The target here is tail completion protein gp17 from *Methanobrevibacter* sp., possibly just one domain of it. The binder is an 80-residue minibinder made of helices. Residues are numbered along each chain as shown.

Target sequence: MVNAKKIYSQLLSNARILEIIPEENIFNSYPSLISQFPCIIFLDENQNDIEYADNKSLATRCSVSIHVFSKKIDGYPTTSEIALVVTEVMNNDFWNCSSNGEVSDPQQDVEHRVLNFNKSILY
Starting binder sequence: HVELSIGELIFARIFTYFFRRAKQQGQTDVREIARLMARSGFPVAEEPLERFIAYLRERPDADPELLAFAEAMLAEVRRQ

A model of the two together, with the target as the first chain:
């Protein structure tokens, strides 16, 4: 796993992200106590894929899922609005967005969207 | 009557996401999915899973495959 902590740190330090989501609402693990909407949960989807040449490792492929939650209530940003800012932040660090979609199955007034990003990092 | 806290709801949604993705990929081995969730930074925890199962059992519209998977996962978590 090359960059889970680095990506988490980059999200936490970005002013545009923090304008829309409080720092305490960005998680890289199960939120253990009081979670508030909107929030982001970052999941490291790395499979330790390594590109090879001449039996030597040349690069690591990193994959991340960013789960965005909000509420369908006035005063809350939409998950689409949050996803735009997240995508700009990730693109600026050369992550490629491979998917962006709402998760259908709301039991309450909760919006849930998943963004998938990938990046190859050279040694 | 089971009401999920925000944190429990988030667990439920991410757990369901992993289940559905695994089902689409033809992989529903609970041990493998538990490993994938743990490596991603979101390990399956006994208490939130117990709460989610209780919630699902009260709902007539709950997906029976999801409930069966969650119950199998709880058994796996308890074995560890």
């Amino acid at each position: 796993m090359v960059n889970a902590k680095k990506i988490y740190s980059q999200l936490l330090s970005n002013a545009r992200i923090l304008e829309i989501i409080p720092e305490e609402n960005i998680f890289n693990s199960y939120p253990s106590l009081i979670s508030q909407f909107p929030c982001i949960i970052f999941l490291d989807e790395n499979q330790n894929d390594i590109e090879y040449a001449d039996n030597k490792s040349l690069a690591t492929r990193c994959s991340v899922s960013i789960h965005v939650f909000s509420k369908k209530i006035d005063g809350y940003p939409t998950t689409s609005e949050i996803a735009l800012v997240v995508t700009e932040v990730m693109n600026n660090d050369f992550w490629n967005c491979s998917s962006n979609g709402e998760v259908s199955d709301p039991q309450q007034d909760v919006e849930h969207r998943v963004l998938n990003f990938n990046k190859s990092i050279l040694y | 009557h089971v009401e999920l806290s925000i944190g429990e709801l988030i667990f439920a949604r991410i757990f369901t996401y992993f289940f559905r993705r695994a089902k689409q990929q033809g992989q529903t081995d609970v041990r493998e999915i538990a490993r994938l969730m743990a490596r991603s930074g979101f390990p399956v925890a006994e208490e939130p899973l117990e709460r989610f199962i209780a919630y699902l059992r009260e709902r007539p519209d709950a997906d029976p495959e999801l409930l069966a998977f969650a119950e199998a996962m709880l058994a796996e978590v308890r074995r560890q």

Look first at how the starting design sits. The binder's helix 1 does most of the work, lying over a greasy patch of target strands. Its Ile10, Ile14, Tyr17 and Phe18 cover target residues such as Ile41, Leu43, His67, Phe69 and Val114. At one end of the helix, Ile6 meets the target's Ser35 and Phe37, while Phe11 lies against Tyr30. Arg13 reaches the polar edge around Val103, Asp105 and His112. Further along the chain, Ser40 and Phe42 add contacts with the target's Asp44 and Tyr30. Every structure, gain, loss and tie described below is a computed estimate, not a laboratory measurement. At each step, swaps are made on the best design so far, called the reference; try to guess the result before reading on.

Weaker or stronger: the binder with Arg21→Glu and Phe42→Tyr? Neither, by prediction; the two designs come out about level, and the reference stays as it is. Arg21, late in helix 1, pairs with the target's Glu45 through opposite charges. Glutamate carries the same charge as Glu45, so that salt bridge goes and nothing steady replaces it. Phe42, in the loop after helix 2, rests on Ser29, Tyr30, Ile41 and Leu43. Tyrosine keeps all four and adds Pro31. The likely reading is that one aromatic ring stands in well for another here, though the pair was only tested together.

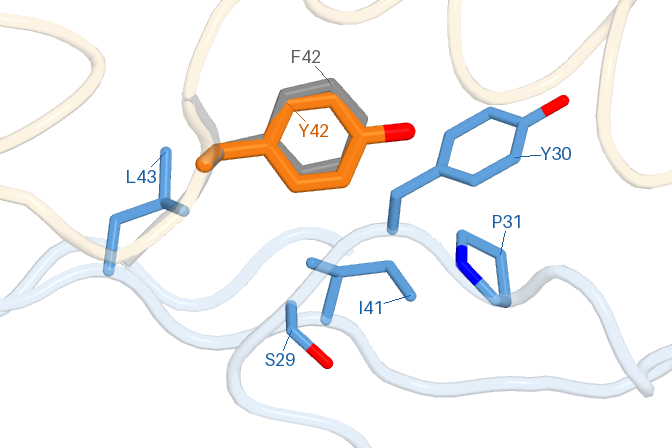
Phe42→Tyr in the binder, with target residues Ser29, Tyr30, Pro31, Ile41 and Leu43; the old side chain is gray, the new one orange and the target's residues blue. In every panel, a dashed line is a polar contact in that particular model; the description keeps to bonds found in a majority of the models.

Would you keep the variant with Ile6→Arg and Arg21→Pro, or drop it? Drop it; predicted binding suffers badly. Ile6, near the start of helix 1, sits against the target's Ser35 and Phe37, and Arg21 holds its salt bridge with Glu45. With both swaps in place, the model offers no placement that can be trusted, so there are no new contacts to read. A charged arginine is probably a poor replacement for a greasy side chain facing Phe37, but the step can't say how much of the damage comes from the proline.

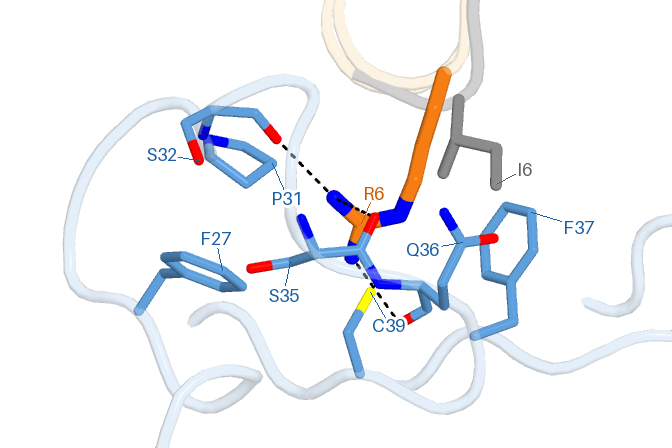
Ile6→Arg in the binder, with the nearby target residues, including Ser35, Gln36 and Phe37.

How does Phe11→Ala change affinity for the target? It probably lowers it, according to the prediction, so the reference stands. Phe11 is on helix 1 and lies against the target's Tyr30. Alanine still touches Tyr30 and even reaches Pro31, while the binder's Ser40 picks up a hydrogen bond to the backbone of Asp44. The contact list therefore looks no poorer. What it doesn't show is size: alanine has no ring and far less greasy surface to lay against Tyr30, which may be what costs the design.

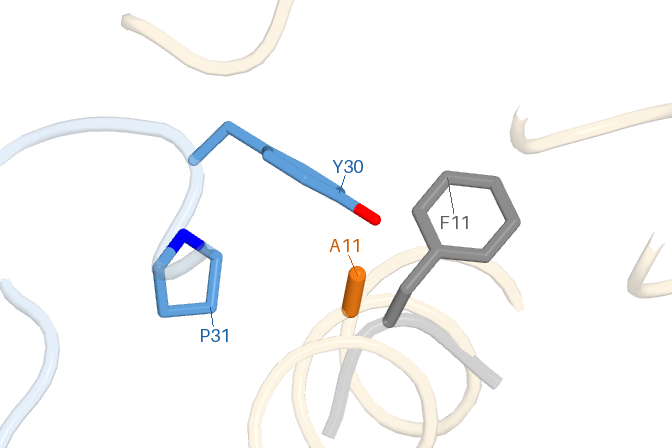
Phe11→Ala in the binder, with target residues Tyr30 and Pro31.

True or false: with Ile14→Tyr and Pro48→Trp, the binder no longer binds the target as well as the reference. True; it is predicted to bind far less well, and both swaps are dropped. Ile14 sits mid-helix 1, buried against the target's Ile41, His67 and Phe69. Pro48, at helix 3, only grazes Tyr30. The variant has no reliable modelled position, so its contacts can't be compared. Tyrosine is larger than isoleucine and brings a polar hydroxyl, which may suit this greasy spot poorly, but tryptophan arrived at the same time and could share the blame.

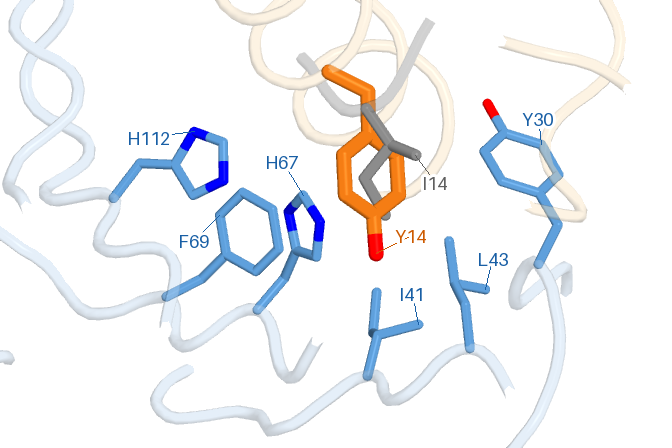
Ile14→Tyr in the binder, with target residues including Ile41, Leu43, His67 and Phe69.

If you tried Glu8→Lys and Arg20→Tyr in the binder, what outcome for binding would you anticipate? Essentially no change, the prediction says, and the reference is kept. Both residues are on helix 1 but at the margin of the interface. Glu8 just brushes the target's Tyr30, and lysine does the same despite its opposite charge. Arg20 has only a light touch on Ser104, which tyrosine gives up. With so little contact at stake, a flat result is unsurprising.

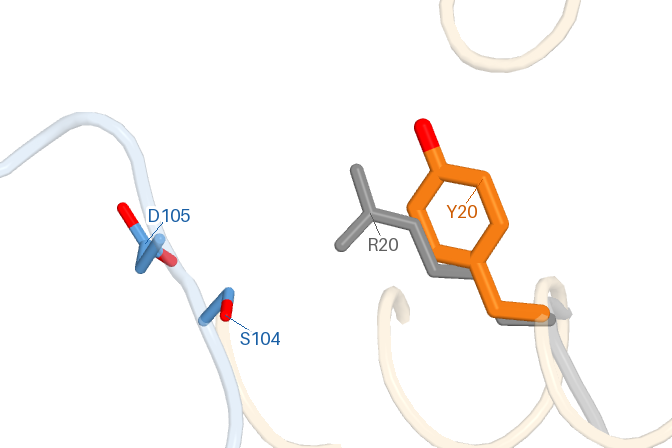
Arg20→Tyr in the binder, with target residues Ser104 and Asp105.

Say whether Tyr17→Met and Ser40→Arg raise binding. They don't; predicted binding falls by a large margin, and the reference is unchanged. Tyr17, on helix 1, lies against the target's His67 and Val114. Ser40, on helix 2, touches Leu43 and shares a backbone-to-backbone hydrogen bond with Asp44. No dependable pose comes back for the double variant. Methionine is greasy but lacks tyrosine's ring and hydroxyl, and arginine is much bulkier than serine. Either could matter, and this step can't separate them.

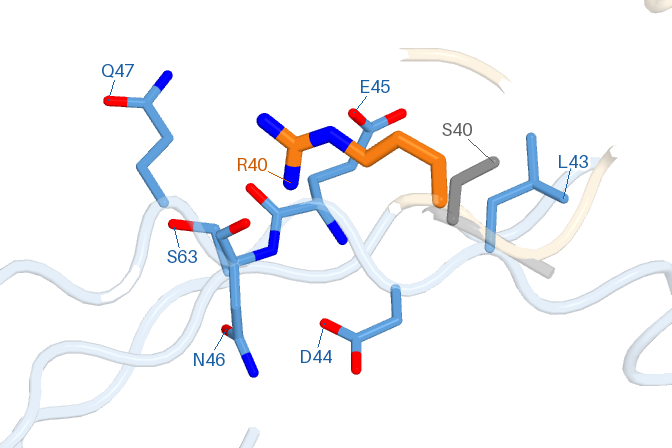
Ser40→Arg in the binder, with the variant laid onto the earlier design's pose and target residues including Leu43, Asp44 and Glu45.

Weaker or stronger: the binder with Ile10→Val? Stronger, by prediction, and valine is carried forward into a new reference. Residue 10 is on helix 1, where isoleucine meets the target's Pro31, Phe37 and Phe69. Valine holds on to both phenylalanines and trades Pro31 for Ile34. This is a lone swap, so the gain belongs to it. Valine is still greasy but slightly smaller, and perhaps that trimmer shape fits better among these neighbors.

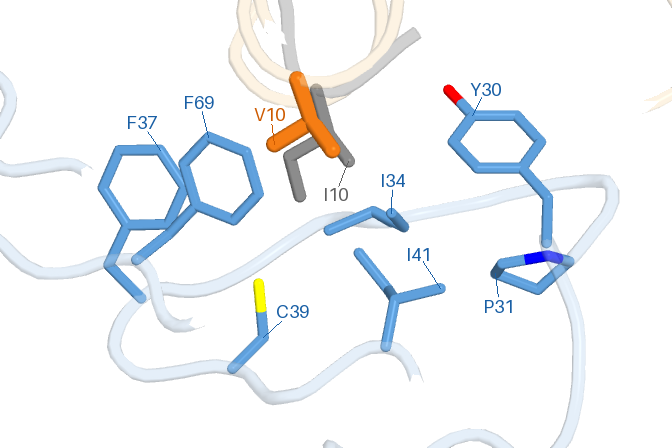
Ile10→Val in the binder, with target residues including Pro31, Ile34, Phe37 and Phe69.

Would you keep the variant with Phe11→Met and Arg20→Ser, or drop it? Drop it; binding is predicted to weaken. On helix 1, Phe11 leaves its place against the target's Tyr30, and methionine merely skims Pro31. Arg20's faint contacts with Val103 and Ser104 vanish with serine. Elsewhere, Val10 swaps Ile34 for Pro31 and Ile41, Phe42 gains Pro31, and Gly41 loses a backbone hydrogen bond with Tyr30. Losing the aromatic ring beside Tyr30 is a plausible cause, though Arg20→Ser came along with it.

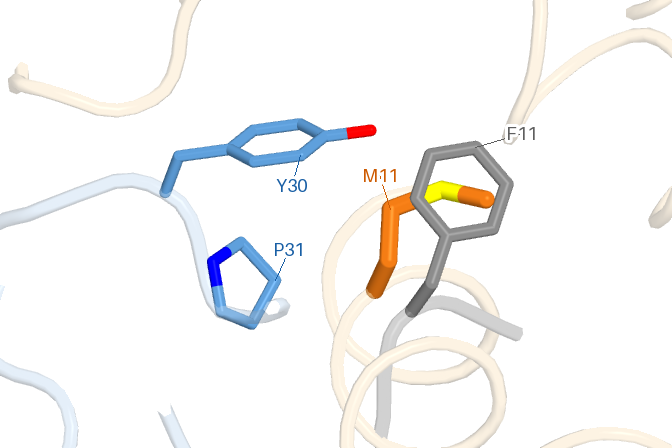
Phe11→Met in the binder, with target residues Tyr30 and Pro31.

How does Arg13→Ile change affinity for the target? It probably lowers it, on the model's estimate, and arginine stays. Arg13 is on helix 1, facing the polar edge of the site. It forms a salt bridge with the target's Asp105, hydrogen-bonds to the backbone of Val103, and lies along Phe69 and His112. Isoleucine keeps Phe69 and His112 and adds Val110, but it can't form either polar bond. Here, extra greasy contact seems not to make up for that loss.

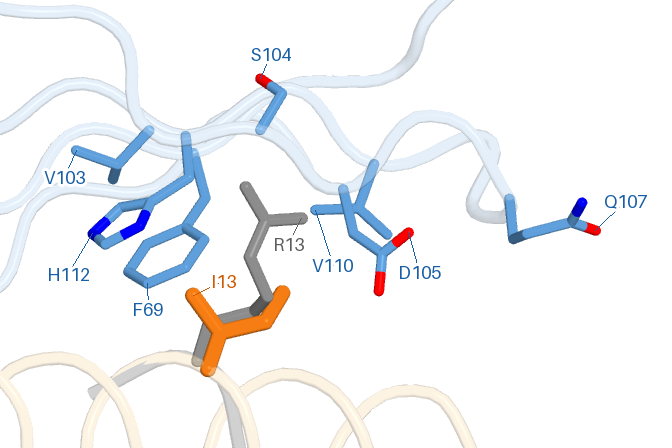
Arg13→Ile in the binder, with target residues including Phe69, Val103, Asp105, Val110 and His112.

True or false: with Tyr17→Lys and Gly41→Ile, the binder no longer binds the target as well as the reference. True; the predicted drop is large, and neither swap is kept. Tyr17, on helix 1, sits against the target's His67 and Val114. Gly41, in the loop after helix 2, shares a backbone-to-backbone hydrogen bond with Tyr30. The variant's position can't be trusted, so the new contacts are unknown. A charged lysine is a doubtful match for Val114, and isoleucine adds bulk where glycine had no side chain, but the two effects can't be told apart.

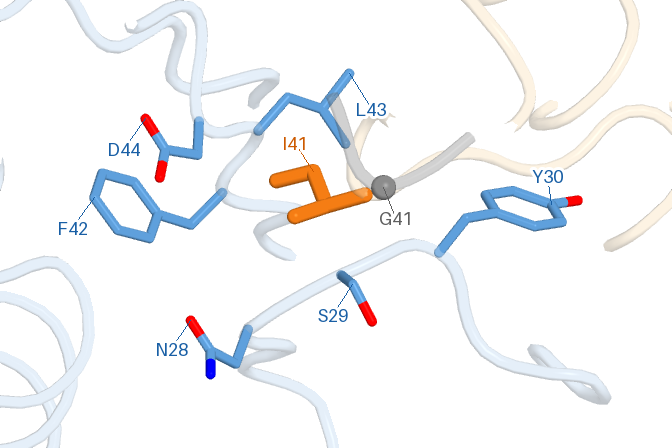
Gly41→Ile in the binder, with the variant laid onto the earlier design's pose and target residues including Ser29, Tyr30 and Leu43.

If you tried Ile14→Ser in the binder, what outcome for binding would you anticipate? A steep decline, by prediction, so isoleucine remains. This swap is alone, which makes it a clean test of the middle of helix 1. Isoleucine presses on the target's Ile41, His67 and Phe69; serine loses Ile41 and only lightly meets the other two. Serine is small and polar, so it likely leaves this greasy patch poorly covered.

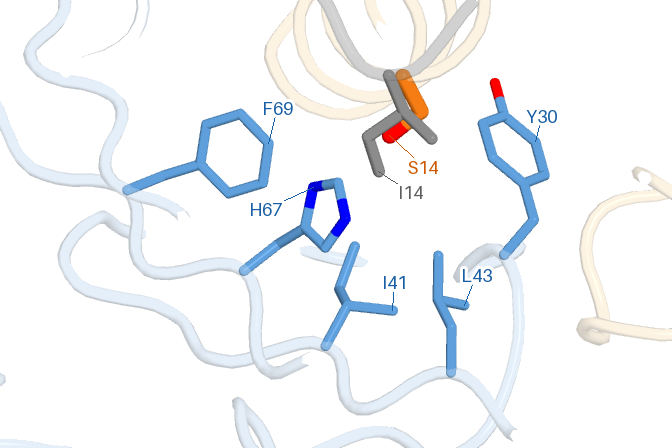
Ile14→Ser in the binder, with target residues Tyr30, Ile41, Leu43, His67 and Phe69.

Say whether Leu9→Pro and Arg13→Tyr raise binding. They don't; the prediction is for weaker binding, and the reference holds. Both positions are on helix 1. Leu9 has a slight contact with the target's Val110, which proline loses. Tyrosine at 13 still lies on Phe69, Asp105 and His112 and gains Val110, but arginine's salt bridge and its bond to the Val103 backbone are gone. Ile6 also comes away from Ile34, Ser35 and Phe37, even as Arg21 and Ser40 gain polar contacts with Asp44. Proline tends to disturb a helix, which may contribute, but the pair leaves the cause open.

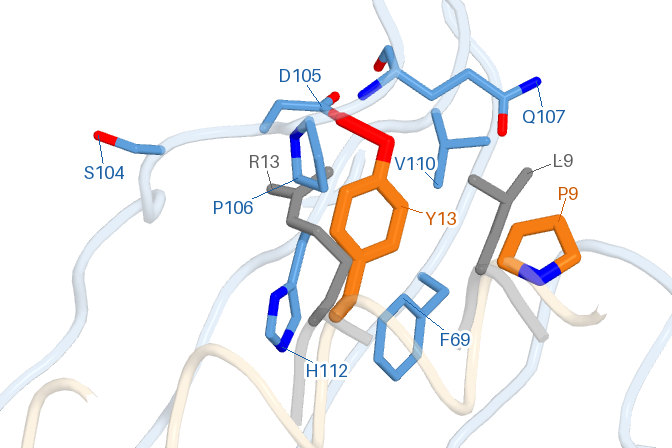
Leu9→Pro and Arg13→Tyr in the binder, with target residues including Phe69, Asp105, Val110 and His112.

Weaker or stronger: the binder with Ile6→Leu and Ser40→Tyr? Weaker, the model predicts, and both swaps are set aside. Near the start of helix 1, Ile6 touches the target's Ile34, Ser35, Gln36 and Phe37; leucine keeps only the last two. On helix 2, Ser40 loses its backbone hydrogen bond with Asp44, while tyrosine finds Glu45 and a hydrogen bond to Gln47 instead. Contacts are lost at both sites, so neither swap can be singled out.

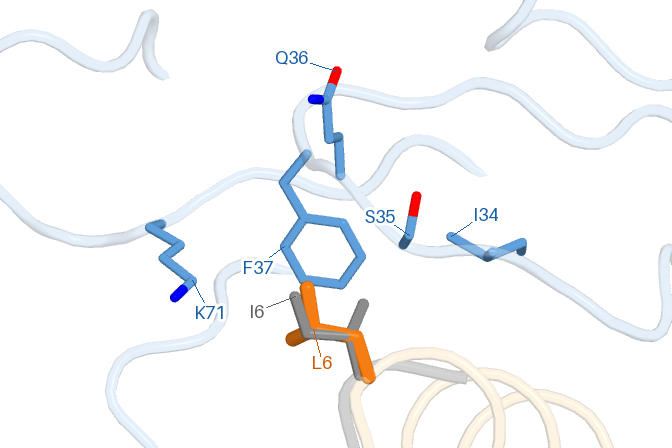
Ile6→Leu in the binder, with target residues including Ile34, Ser35, Gln36 and Phe37.

Would you keep the variant with Ile6→Pro and Gly7→His, or drop it? Keep it; predicted binding improves, and both swaps join the reference. At the start of helix 1, proline holds on to the target's Ser35 and Phe37 but gives up Ile34 and Gln36. Gly7 had only backbone hydrogen bonds, to Tyr30 and Ile34. Histidine keeps those and adds side-chain hydrogen bonds to Tyr30 and to the backbone of Ile34, plus contact with Ser32 and Leu33. The histidine's new contacts are the likelier source of the gain, since glycine has no side chain to offer, but the swaps weren't separated.

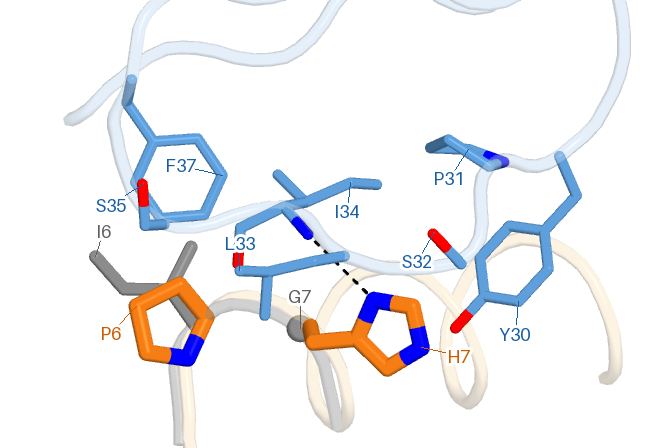
Ile6→Pro and Gly7→His in the binder, with target residues including Tyr30, Ser32, Leu33, Ile34 and Phe37.

How does the pair Arg13→Ser and Pro48→Leu change affinity for the target? It probably raises it, by the model's reckoning, and both swaps are carried forward. On helix 1, arginine's salt bridge with Asp105 and its bonds to the backbone of Val103 and Ser104 disappear; serine keeps a hydrogen bond to His112. Leu48, on helix 3, just reaches Tyr30. Meanwhile Ile14 gains Tyr30 and Leu43, and Tyr17 gains Val103, though His7 and Val10 lose some contact with Tyr30. Perhaps the smaller serine lets the helix settle closer, but the contacts don't prove it, and Leu48 may also help.

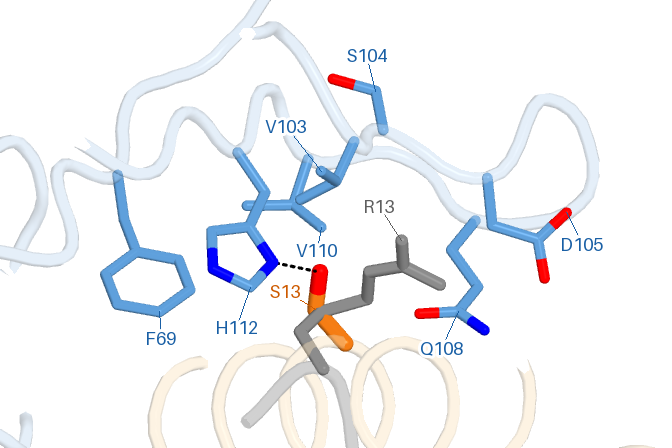
Arg13→Ser in the binder, with target residues including Phe69, Val103, Asp105 and His112.

True or false: with His7→Gly and Ser13→His, the binder no longer binds the target as well as the reference. True; predicted binding is far poorer, and the reference keeps His7 and Ser13. Glycine at 7 loses the hydrogen bonds to the target's Tyr30 and Ile34, leaving faint touches on Pro31 and Ser32. Histidine at 13 keeps the bond to His112 and adds Phe69, Asp105 and Val110. The whole binder shifts, and Ile14 and Tyr17 lose their recent gains. Removing the side chain at 7 probably hurts, but a bulkier residue at 13 may too.

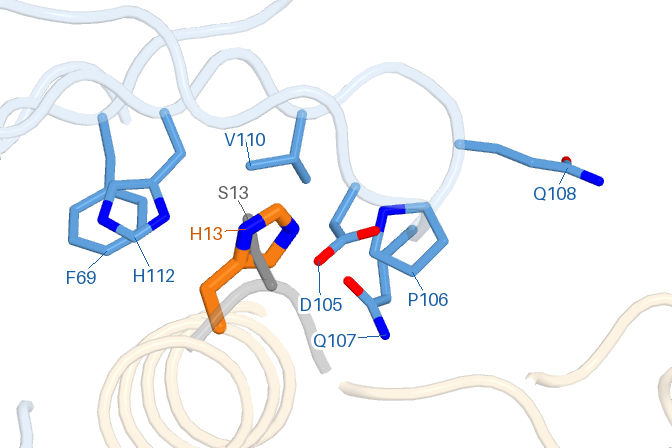
Ser13→His in the binder, with target residues including Phe69, Asp105, Val110 and His112.

If you tried Arg20→Lys in the binder, what outcome for binding would you anticipate? Essentially no change, by prediction, and arginine stays. In the current reference, Arg20, on helix 1, forms a salt bridge with the target's Asp105. Lysine has the same charge but only grazes Ser104. As a lone swap, this suggests that the salt bridge adds little at this outer position.

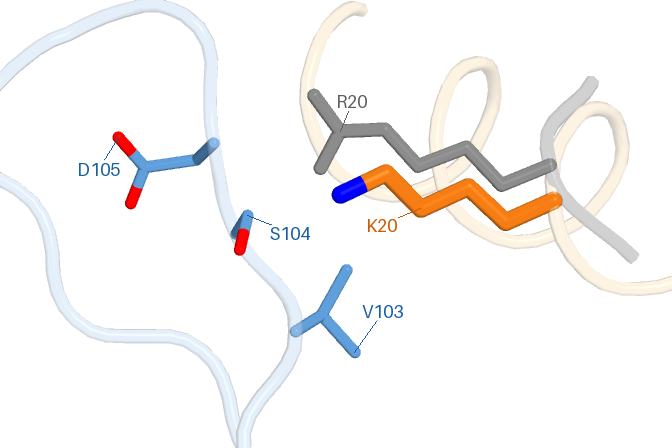
Arg20→Lys in the binder, with target residues Val103, Ser104 and Asp105.

The best design is therefore the one carrying Ile6→Pro, Gly7→His, Ile10→Val, Arg13→Ser and Pro48→Leu, predicted to bind far better than the start.

Final binder sequence: HVELSPHELVFASIFTYFFRRAKQQGQTDVREIARLMARSGFPVAEELLERFIAYLRERPDADPELLAFAEAMLAEVRRQ

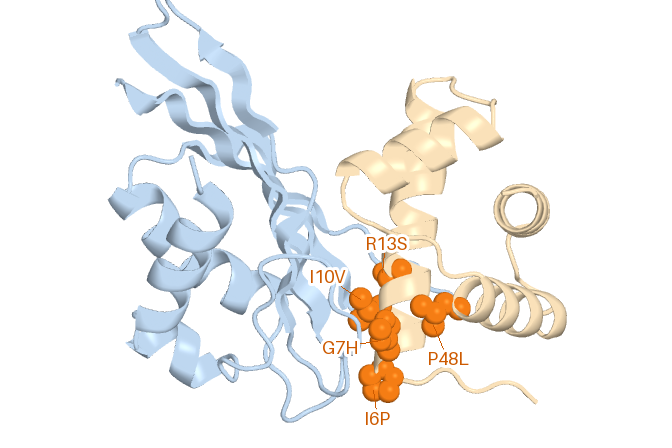
The whole final complex, with the target in pale blue, the binder in pale orange and the side chains that differ from the start as orange spheres.

What does this target want from a binder? The predictions favor a helix whose middle is greasy and closely fitted. Position 14 carries much of the interface: isoleucine suits the patch around Leu43 and Phe69, and serine alone is very costly there. Position 10 wants a compact greasy side chain, with valine favored over isoleucine. Position 11 favors phenylalanine beside Tyr30; alanine alone weakens binding, and methionine, tested with another swap, points the same way. Tyrosine at 17 looks worth keeping, although both replacements came with a second swap.

At the start of the helix, the favored pair is proline at 6 and histidine at 7, with histidine bonding to Tyr30 and the Ile34 backbone. Their separate shares are unknown. At 13, avoid isoleucine; a small polar serine that bonds to His112 is favored, though it was tested only alongside Leu48. Tyrosine and histidine at 13 also appear in weaker designs, each with a partner that may be to blame.

Near Asp44, the cautious choice is to keep Ser40 and Gly41, since every design that changed either was weaker, always with a second swap present. An aromatic residue at 42 seems enough. The outer positions 8 and 20 look forgiving, so added charge there is a poor place to seek gains. Better to protect the greasy center first, then add polar contacts at its edges.